# A nanobody against an AMIN-like protein from Arsenicicoccus

The target was an AMIN-like domain-containing (lipo)protein from *Arsenicicoccus*.

Target sequence: MSALTRRLAAATTALAAVGAVSVTTLPAADAATSCRVRWGSQNKAINLSSPVTGTPVADLRTGHHACYDRVVFELKGRTGATVAGYVGTARSPQVIAVGSRTNLVPMGVKPGQALPTRFSTVRGVVYAGKVDGLDAVGIVTRARLPYRVFVVKGPGANNRVVVDVAHRW

Starting nanobody (numbered sequentially, without an antibody scheme): QVQLVESGGGLVRPGGSLRLSCAASGSPFILSRMGWYRQAPGKQRELVARILFGILTTYADSVKGRFTISRDNAKNAVYLQMNSLKPEDTAVYYCNAGNFLSLTQDYWGQGTQVTVSS

Modelled complex:
């Protein structure tokens, strides 16, 4: 047996001695199986009382995570009143519309421009321009899924508006 | 197709109150933008109040503090509470609705008359 096989056997023996009952009797609950969230798919809002308007955007980015896909609007300052909700019909693509009294895209992004996103849940992020006095973005999702909207401080004087879309109910 | 049905207009004395109602009938989905416009004789139609997603409100400066828009998402309905009414509020009030991203058509009601007079 190789040195690697003995090291694995020793680690397995120690784990079996401590966790033998736990490994054989516990359900296979890992991070992937615990992705059920309680966010819901209803309309959401943040900062409704904020008077802040027009804060510039430093960045608009997306990321894939184990339990959700994330869209981040990084603002060069304070966040403003922001609303989100699903729009469209059962037969159309599912879109979370995001509207804000601040900017949601960097300068120079034009209405109709999209981020190329090929994630399992967030399928696209499209700038819609100014709609009803709000900067507006559509987040295309594979289905009507739970999502959350929140603010994270930083980096520095920036703030990040975050939209997470869960992979499942 | 979607039809907007308005009610609650009428004649009221200055300082009085009215409540307008508008419901979207025949809609296969909840409309994310609902609101009220008004048009007085000889004037352009102007926004009075709008509510997005049943949450974010916008008011014309001339009505702030006197008018309140609200929405019942389950009923696809919007309401306008009009307090401290003035003769200048005399107009036809129109319900308007659609989706926030506006890739679908906007819908308009037929209008309801509000008259504020001694």
């Amino acid at each position: 047996m190789s040195a690697l096989t003995r090291r694995l056997a020793a680690a397995t023996t120690a784990l079996a001695a401590v966790g033998a009952v736990s490994v054989t009797t516990l359900p296979a609950a890992d991070a992937a199986t615990s992705c059920r969230v309680r966010w819901g798919s209803q309309n959401k809002a943040i900062n409704l009382s904020s008077p802040v308007t027009g804060t510039p955007v430093a960045d608009l980015r997306t990321g894939h995570h184990a339990c959700y896909d994330r869209v981040v609007f990084e603002l060069k300052g304070r966040t403003g009143a922001t609303v989100a909700g699903y729009v469209g019909t059962a037969r159309s693509p599912q879109v979370i519309a995001v509207g804000s009294r601040t900017n949601l895209v960097p300068m120079g992004v034009k209405p109709g421009q999209a981020l190329p996103t090929r994630f399992s849940t967030v399928r696209g992020v499209v700038y819609a321009g100014k709609v009803d006095g709000l900067d507006a973005v559509g987040i295309v999702t594979r289905a009507r899924l739970p999502y959350r909207v929140f603010v994270v401080k930083g980096p520095g004087a920036n703030n990040r508006v975050v939209v997470d879309v869960a992979h499942r109910w | 197709q979607v039809q907007l049905v308005e009610s609650g207009g009428g004649l009221v004395r200055p300082g009085g109150s009215l409540r307008l109602s508008c419901a979207a009938s025949g809609s296969p989905f909840i409309l994310s933008r609902m609101g009220w416009y008004r048009q007085a004789p000889g004037k352009q139609r102007e926004l009075v109040a709008r509510i997005l997603f049943g949450i974010l409100t916008t008011y014309a400066d001339s009505v702030k503090g006197r008018f309140t828009i609200s929405r019942d998402n389950a009923k696809n309905a919007v309401y306008l509470q009009m307090n401290s009414l003035k003769p200048e509020d005399t107009a036809v009030y129109y319900c308007n609705a659609g989706n926030f991203l506006s890739l679908t058509q906007d819908y308009w009601g037929q209008g309801t008359q509000v008259t504020v007079s001694s």

All structures and outcomes were computed, and none was confirmed by experiment.

## Variant 1

Given p.Phe29Tyr/p.Phe53Val/p.Leu101Met, the variant was expected to fall far short of the starting design in binding. In CDR2, Phe53 had covered target Asn43, Val83, Ala84, Gly85 and Val87. Valine kept the backbone hydrogen bond to Asn43 but packed only against Val83, suggesting it was too short. Binder Tyr29 still touched target Thr89, and CDR3's Met101 reached beyond target Ala97 to Ala128, Val137 and Gly138.

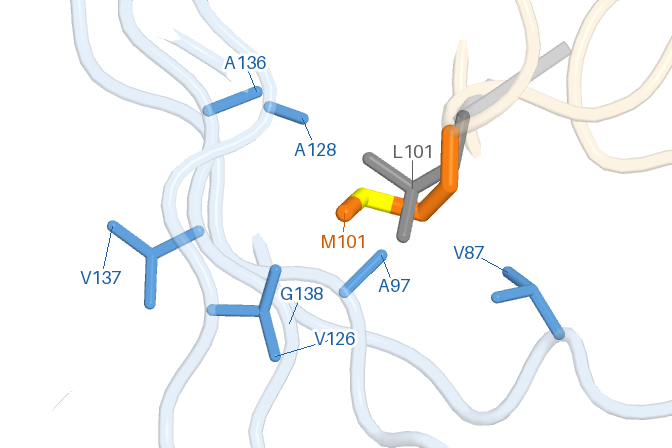
The p.Leu101Met change near target Ala97, Ala128 and Val137, with the old side chain gray, the new one orange and target residues blue. The close-ups each come from a single predicted structure, whose polar contacts are dashed; the description keeps to bonds found in a majority of the models.

## Variant 2

With p.Ser32Asn/p.Ile55Leu installed, the nanobody was predicted to be a superior binder, and it became the running best. Binder Leu55 stayed against target Asn43, Lys44, Ala45 and Val83 but left Leu48, while binder Leu52 picked up Val83. CDR1's Asn32, like the serine, only grazed the target. These small shifts offered no clear explanation.

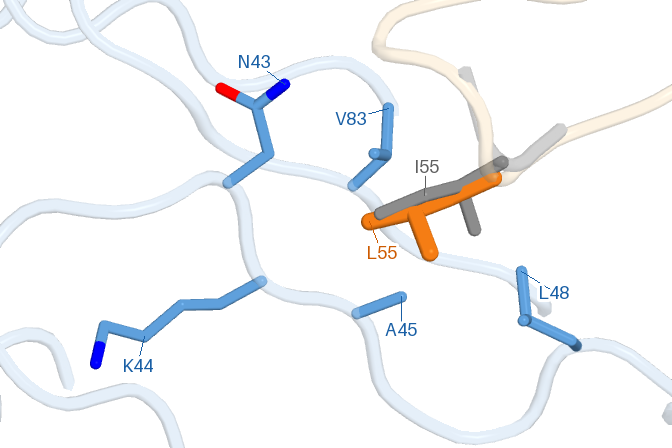
The p.Ile55Leu change beside target Asn43, Lys44, Ala45, Leu48 and Val83.

## Variant 3

What p.Arg33Gly/p.Arg50Lys/p.Leu52Arg/p.Phe100Tyr did to predicted binding was weaken it severely, leaving no reliable pose. Binder Arg33 and Arg50 had both engaged target Asp132, while Leu52 and Phe100 had rested on nonpolar surface. Removing a salt bridge and putting polar groups on that surface could each have been costly.

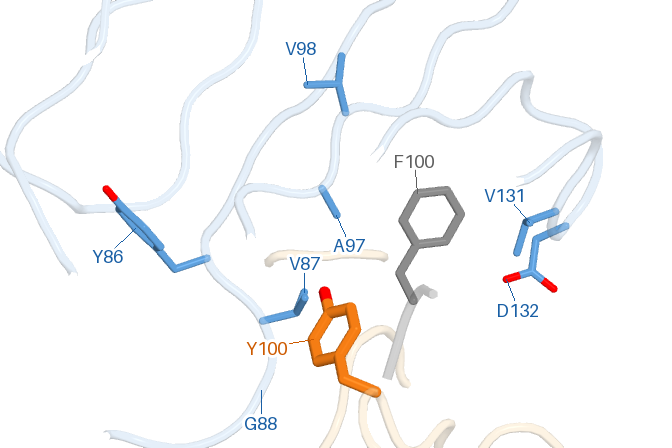
The p.Phe100Tyr change laid onto the earlier pose, near target Ala97, Val131 and Asp132.

## Variant 4

The p.Asn32Asp/p.Leu56Arg/p.Thr58Trp variant seemed, in the model, to bind far less strongly than the running best. It could not be placed with confidence. Binder Leu56 had packed against target Leu48, Val83 and Leu134, a greasy setting that probably suited arginine poorly. The other two positions had hardly touched the target.

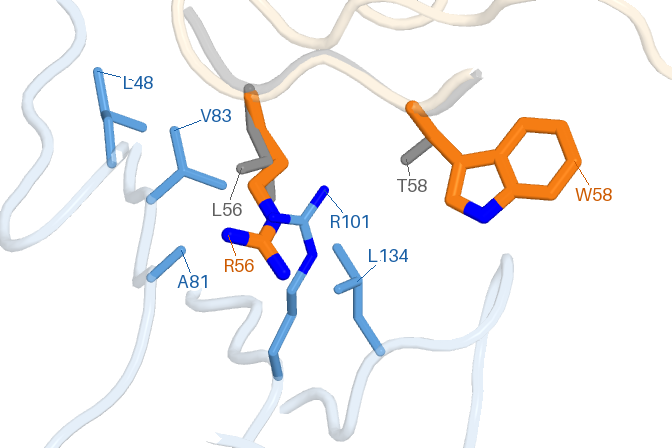
The p.Leu56Arg/p.Thr58Trp changes laid onto the earlier pose, near target Leu48, Val83, Arg101 and Leu134.

## Variant 5

The model said p.Leu52Ile/p.Phe53Trp/p.Leu56Pro greatly weakened the interface, and the pose was again uncertain. All the replaced CDR2 residues had shared target Val83. Tryptophan may have been too bulky, and proline may have distorted the loop while giving up leucine's packing.

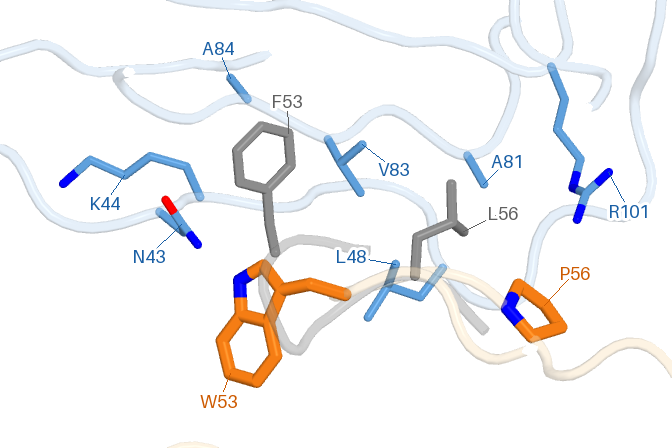
The p.Phe53Trp/p.Leu56Pro changes near target Asn43, Leu48 and Val83.

## Variant 6

Given p.Phe29Tyr/p.Phe53Leu, the variant was expected to roughly equal the running best, which stayed in place. Binder Leu53 lost target Val87 and Ala97 but, unlike valine, still packed across Asn43, Val83, Ala84 and Gly85. Reach apparently mattered more than aromaticity. Binder Tyr29 added target Gly88 and looked an unlikely cause of variant 1's drop.

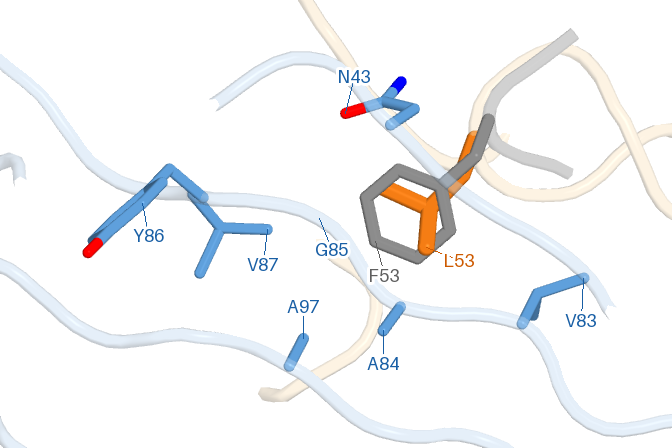
The p.Phe53Leu change beside target Asn43, Val83, Ala84 and Gly85.

## Variant 7

With p.Arg33Tyr/p.Leu52Phe installed, the nanobody was predicted to be an inferior binder. Tyr33 found nothing steady to replace the salt bridge to target Asp132, and binder Arg50 lost its hydrogen bond to that residue's backbone. Phe52 traded target Val83 for Leu134, and neighboring CDR2 packing thinned. Losing the charge pair was a plausible cause.

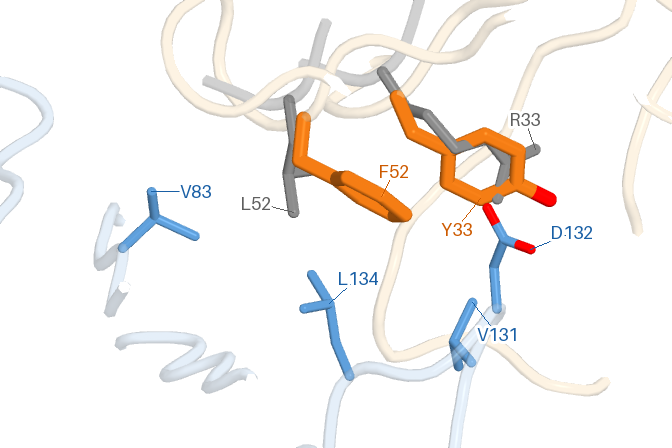
The p.Arg33Tyr/p.Leu52Phe changes near target Val83, Asp132 and Leu134.

## Variant 8

The predicted effect of p.Arg50Tyr/p.Phe100His was to weaken binding sharply, and no dependable pose emerged. Tyrosine removed a positive charge beside target Asp132. Histidine put a polar ring where binder Phe100 had covered target Ala97, Gly99, Val131, Leu134 and Ala136. Either could have been responsible.

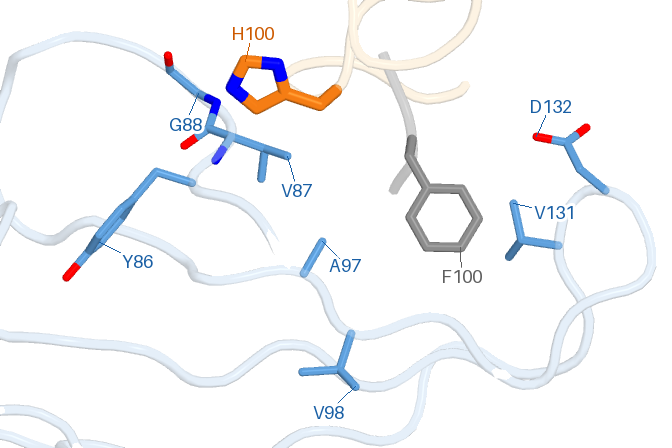
The p.Phe100His change laid onto the earlier pose, near target Ala97, Val131 and Asp132.

## Variant 9

The p.Asn32Asp/p.Phe100Leu/p.Ser102Arg variant appeared, by prediction, to bind more strongly than the running best and replaced it. In CDR3, where Ser102 had made no steady contact, arginine hydrogen-bonded to the backbone of target Lys130 and lay against Val131. Leu100 kept target Val131, Leu134 and Ala136.

In CDR1, Asp32 packed against target Val87, Pro28 gained a backbone hydrogen bond to Thr89, and Phe29 reached Ser92 and Pro93. These additions apparently outweighed some loosening in CDR2, though no single change could be credited.

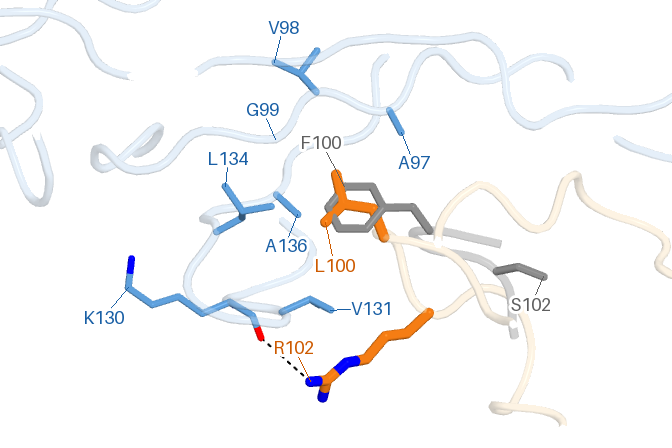
The p.Phe100Leu/p.Ser102Arg changes beside target Lys130, Val131, Leu134 and Ala136.

## Variant 10

According to the model, p.Pro28Tyr/p.Arg33Phe weakened the interface. Binder Tyr28 only brushed target Thr89, losing proline's backbone hydrogen bonds, and nearby CDR1 contacts slipped. Binder Phe33 kept neither the salt bridge to target Asp132 nor the packing on Val131. As in variant 7, a ring seemed a poor substitute for arginine.

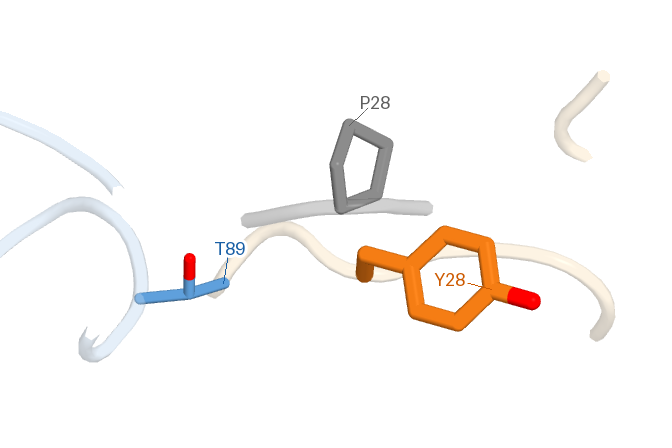
The p.Pro28Tyr change near target Thr89, with the old binder laid onto the new pose.

## Variant 11

Given p.Leu100Val/p.Leu101Trp, the variant was expected to bind far worse than the running best. Binder Val100 held only target Val131, losing Leu134 and Ala136. Trp101 left target Ala97, Ala136 and Val137 and reached Val87, Val95 and Val126, while CDR1 lost contacts. Both changes were hydrophobic, so the trouble was probably shape.

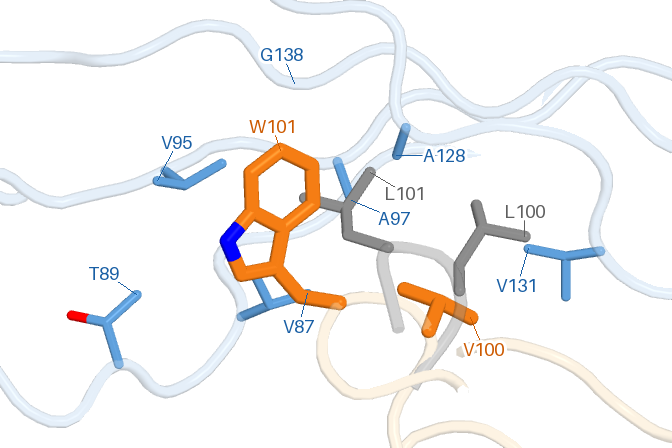
The p.Leu100Val/p.Leu101Trp changes near target Val87, Val95, Ala97 and Val131.

## Variant 12

With p.Leu31Phe/p.Leu52Ile/p.Phe53Leu/p.Asn99Leu installed, the nanobody was predicted to bind better, making it the new running best. Binder Ile52 kept target Leu134, and Leu53 covered the same patch as in variant 6. Binder positions 31 and 99 made no steady contact before or after, and CDR1 lost some interactions. The contacts did not explain the gain.

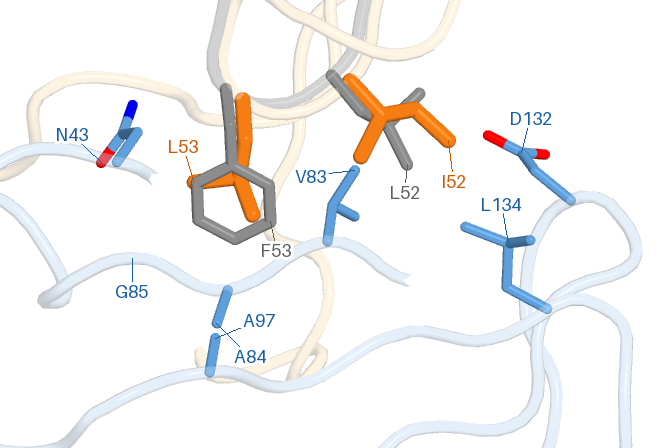
The p.Leu52Ile/p.Phe53Leu changes near target Asn43, Val83, Gly85 and Leu134.

## Variant 13

What p.Ile52Lys/p.Leu103Tyr did to computed binding was weaken it greatly. This was despite binder Lys52 keeping target Leu134 and adding a salt bridge and hydrogen bond to Asp132. Tyr103 moved from target Val87 to Val131, which binder Arg102 no longer touched. Another positive charge beside binder Arg33 and Arg50 may have cost more than it returned, or tyrosine may have disturbed CDR3.

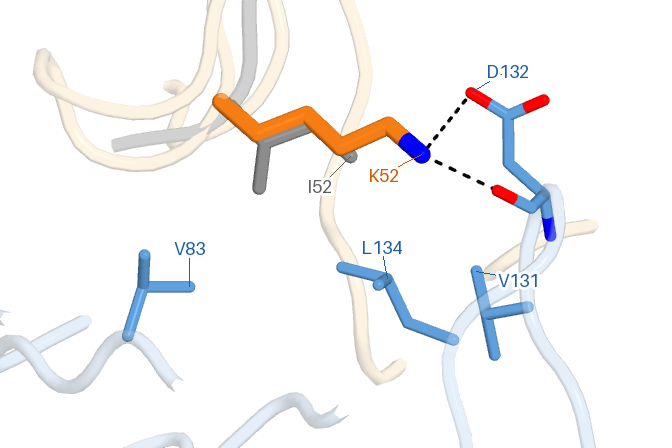
The p.Ile52Lys change near target Val131, Asp132 and Leu134.

## Variant 14

The p.Pro28Ala/p.Ile30Val/p.Arg102Val variant seemed, in the prediction, to bind about as strongly as the running best, which was retained. Yet the replaced residues' hydrogen bonds to target Thr89, Gly88, Ala128 and Lys130 all vanished. New packing by binder Arg33, Leu101 and Leu103 may have compensated. Arg102 thus looked dispensable, a caution against crediting it for variant 9.

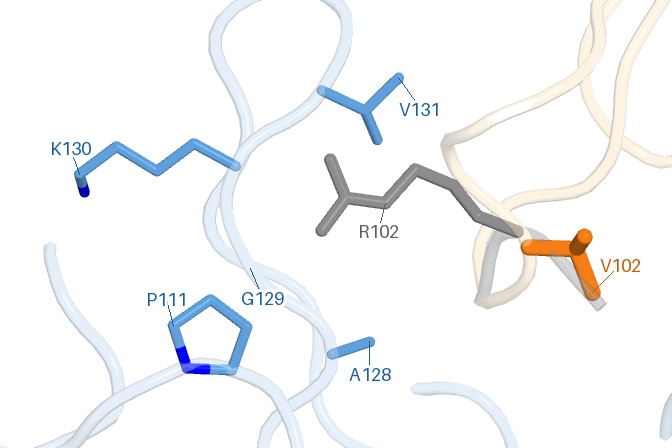
The p.Arg102Val change near target Ala128, Lys130 and Val131.

## Variant 15

The model had p.Asp32Phe/p.Ile52Leu/p.Leu55Ile/p.Leu100Val weakening the interface substantially. The pose shifted, and binder Arg33 lost its salt bridge to target Asp132. Phe32 took up target Ala97, Gly99 and Ala136, while Val100 kept only Ala97. Binder Leu52 and Ile55 restored starting residues, so the bulky phenylalanine and short valine were likelier causes.

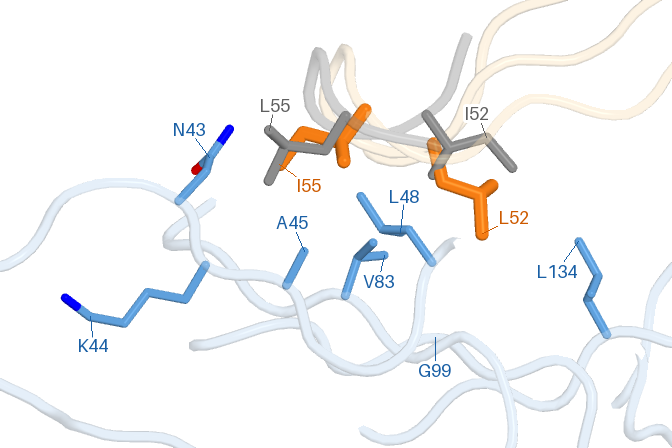
The p.Ile52Leu/p.Leu55Ile changes near target Asn43, Ala45, Val83 and Leu134.

## Variant 16

Given p.Arg33Ser/p.Leu55Glu/p.Arg102Pro/p.Leu103Val, the variant was expected to fall far below the running best in binding. Binder Ser33 offered target Asp132 only a hydrogen bond. Glu55 kept target Ala45 but lost Asn43 and Lys44, forming no salt bridge with the lysine. Pro102 had no steady contact, and Val103 traded target Val87 for Val131. The losses spanned every CDR, so blame could not be assigned.

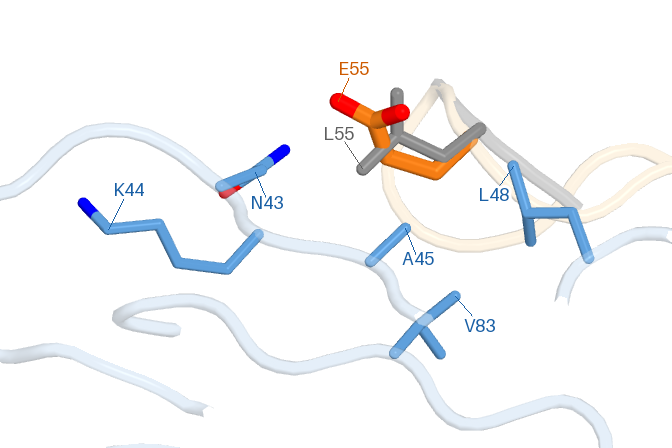
The p.Leu55Glu change beside target Asn43, Lys44 and Ala45.

## What the target wants from a binder

The best design was variant 12, which also carried the changes from variants 2 and 9. It had a confidently modelled interface and was predicted to bind far better than the start.

Final sequence: QVQLVESGGGLVRPGGSLRLSCAASGSPFIFDRMGWYRQAPGKQRELVARIILGLLTTYADSVKGRFTISRDNAKNAVYLQMNSLKPEDTAVYYCNAGLLLRLTQDYWGQGTQVTVSS

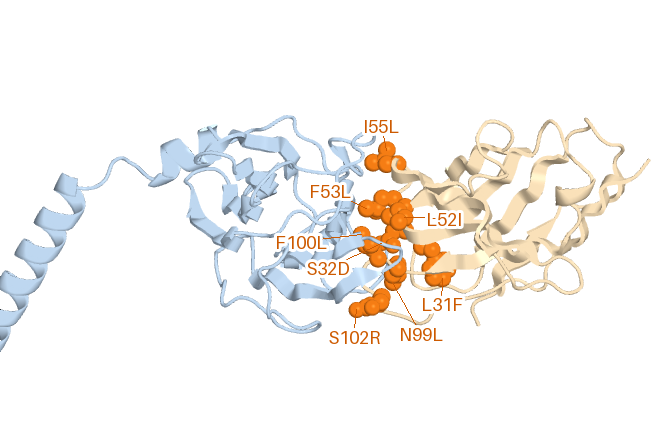
The final complex, with the target pale blue, the binder pale orange and side chains that differ from the start as orange spheres.

The predictions favored medium-sized hydrophobic side chains on the target's strands, with binder Arg33 and Arg50 paired to target Asp132. Every variant replacing either arginine fared worse, although always alongside other changes.

In CDR2, they favored isoleucine or leucine at position 52 against target Leu134, and leucine or phenylalanine at 53 across Asn43 and Val83 to Gly85. Leucine suited position 55 against target Asn43 to Ala45, and 56 against Leu48, Val83 and Leu134.

In CDR3, they favored leucine or phenylalanine at position 100 over target Leu134 and Ala136, leucine at 101 over Ala97 and Val137, and leucine at 103 against Val87. Binder Phe29 packed on target Val87 and Thr89, while the hydrogen bonds from binder positions 28, 30 and 102 appeared negotiable.

On the evidence of combined changes, the predictions argued against valine at binder position 53 or 100, tryptophan at 53 or 101, polar rings at 100, charges at 52, 55 or 56, and proline at 56.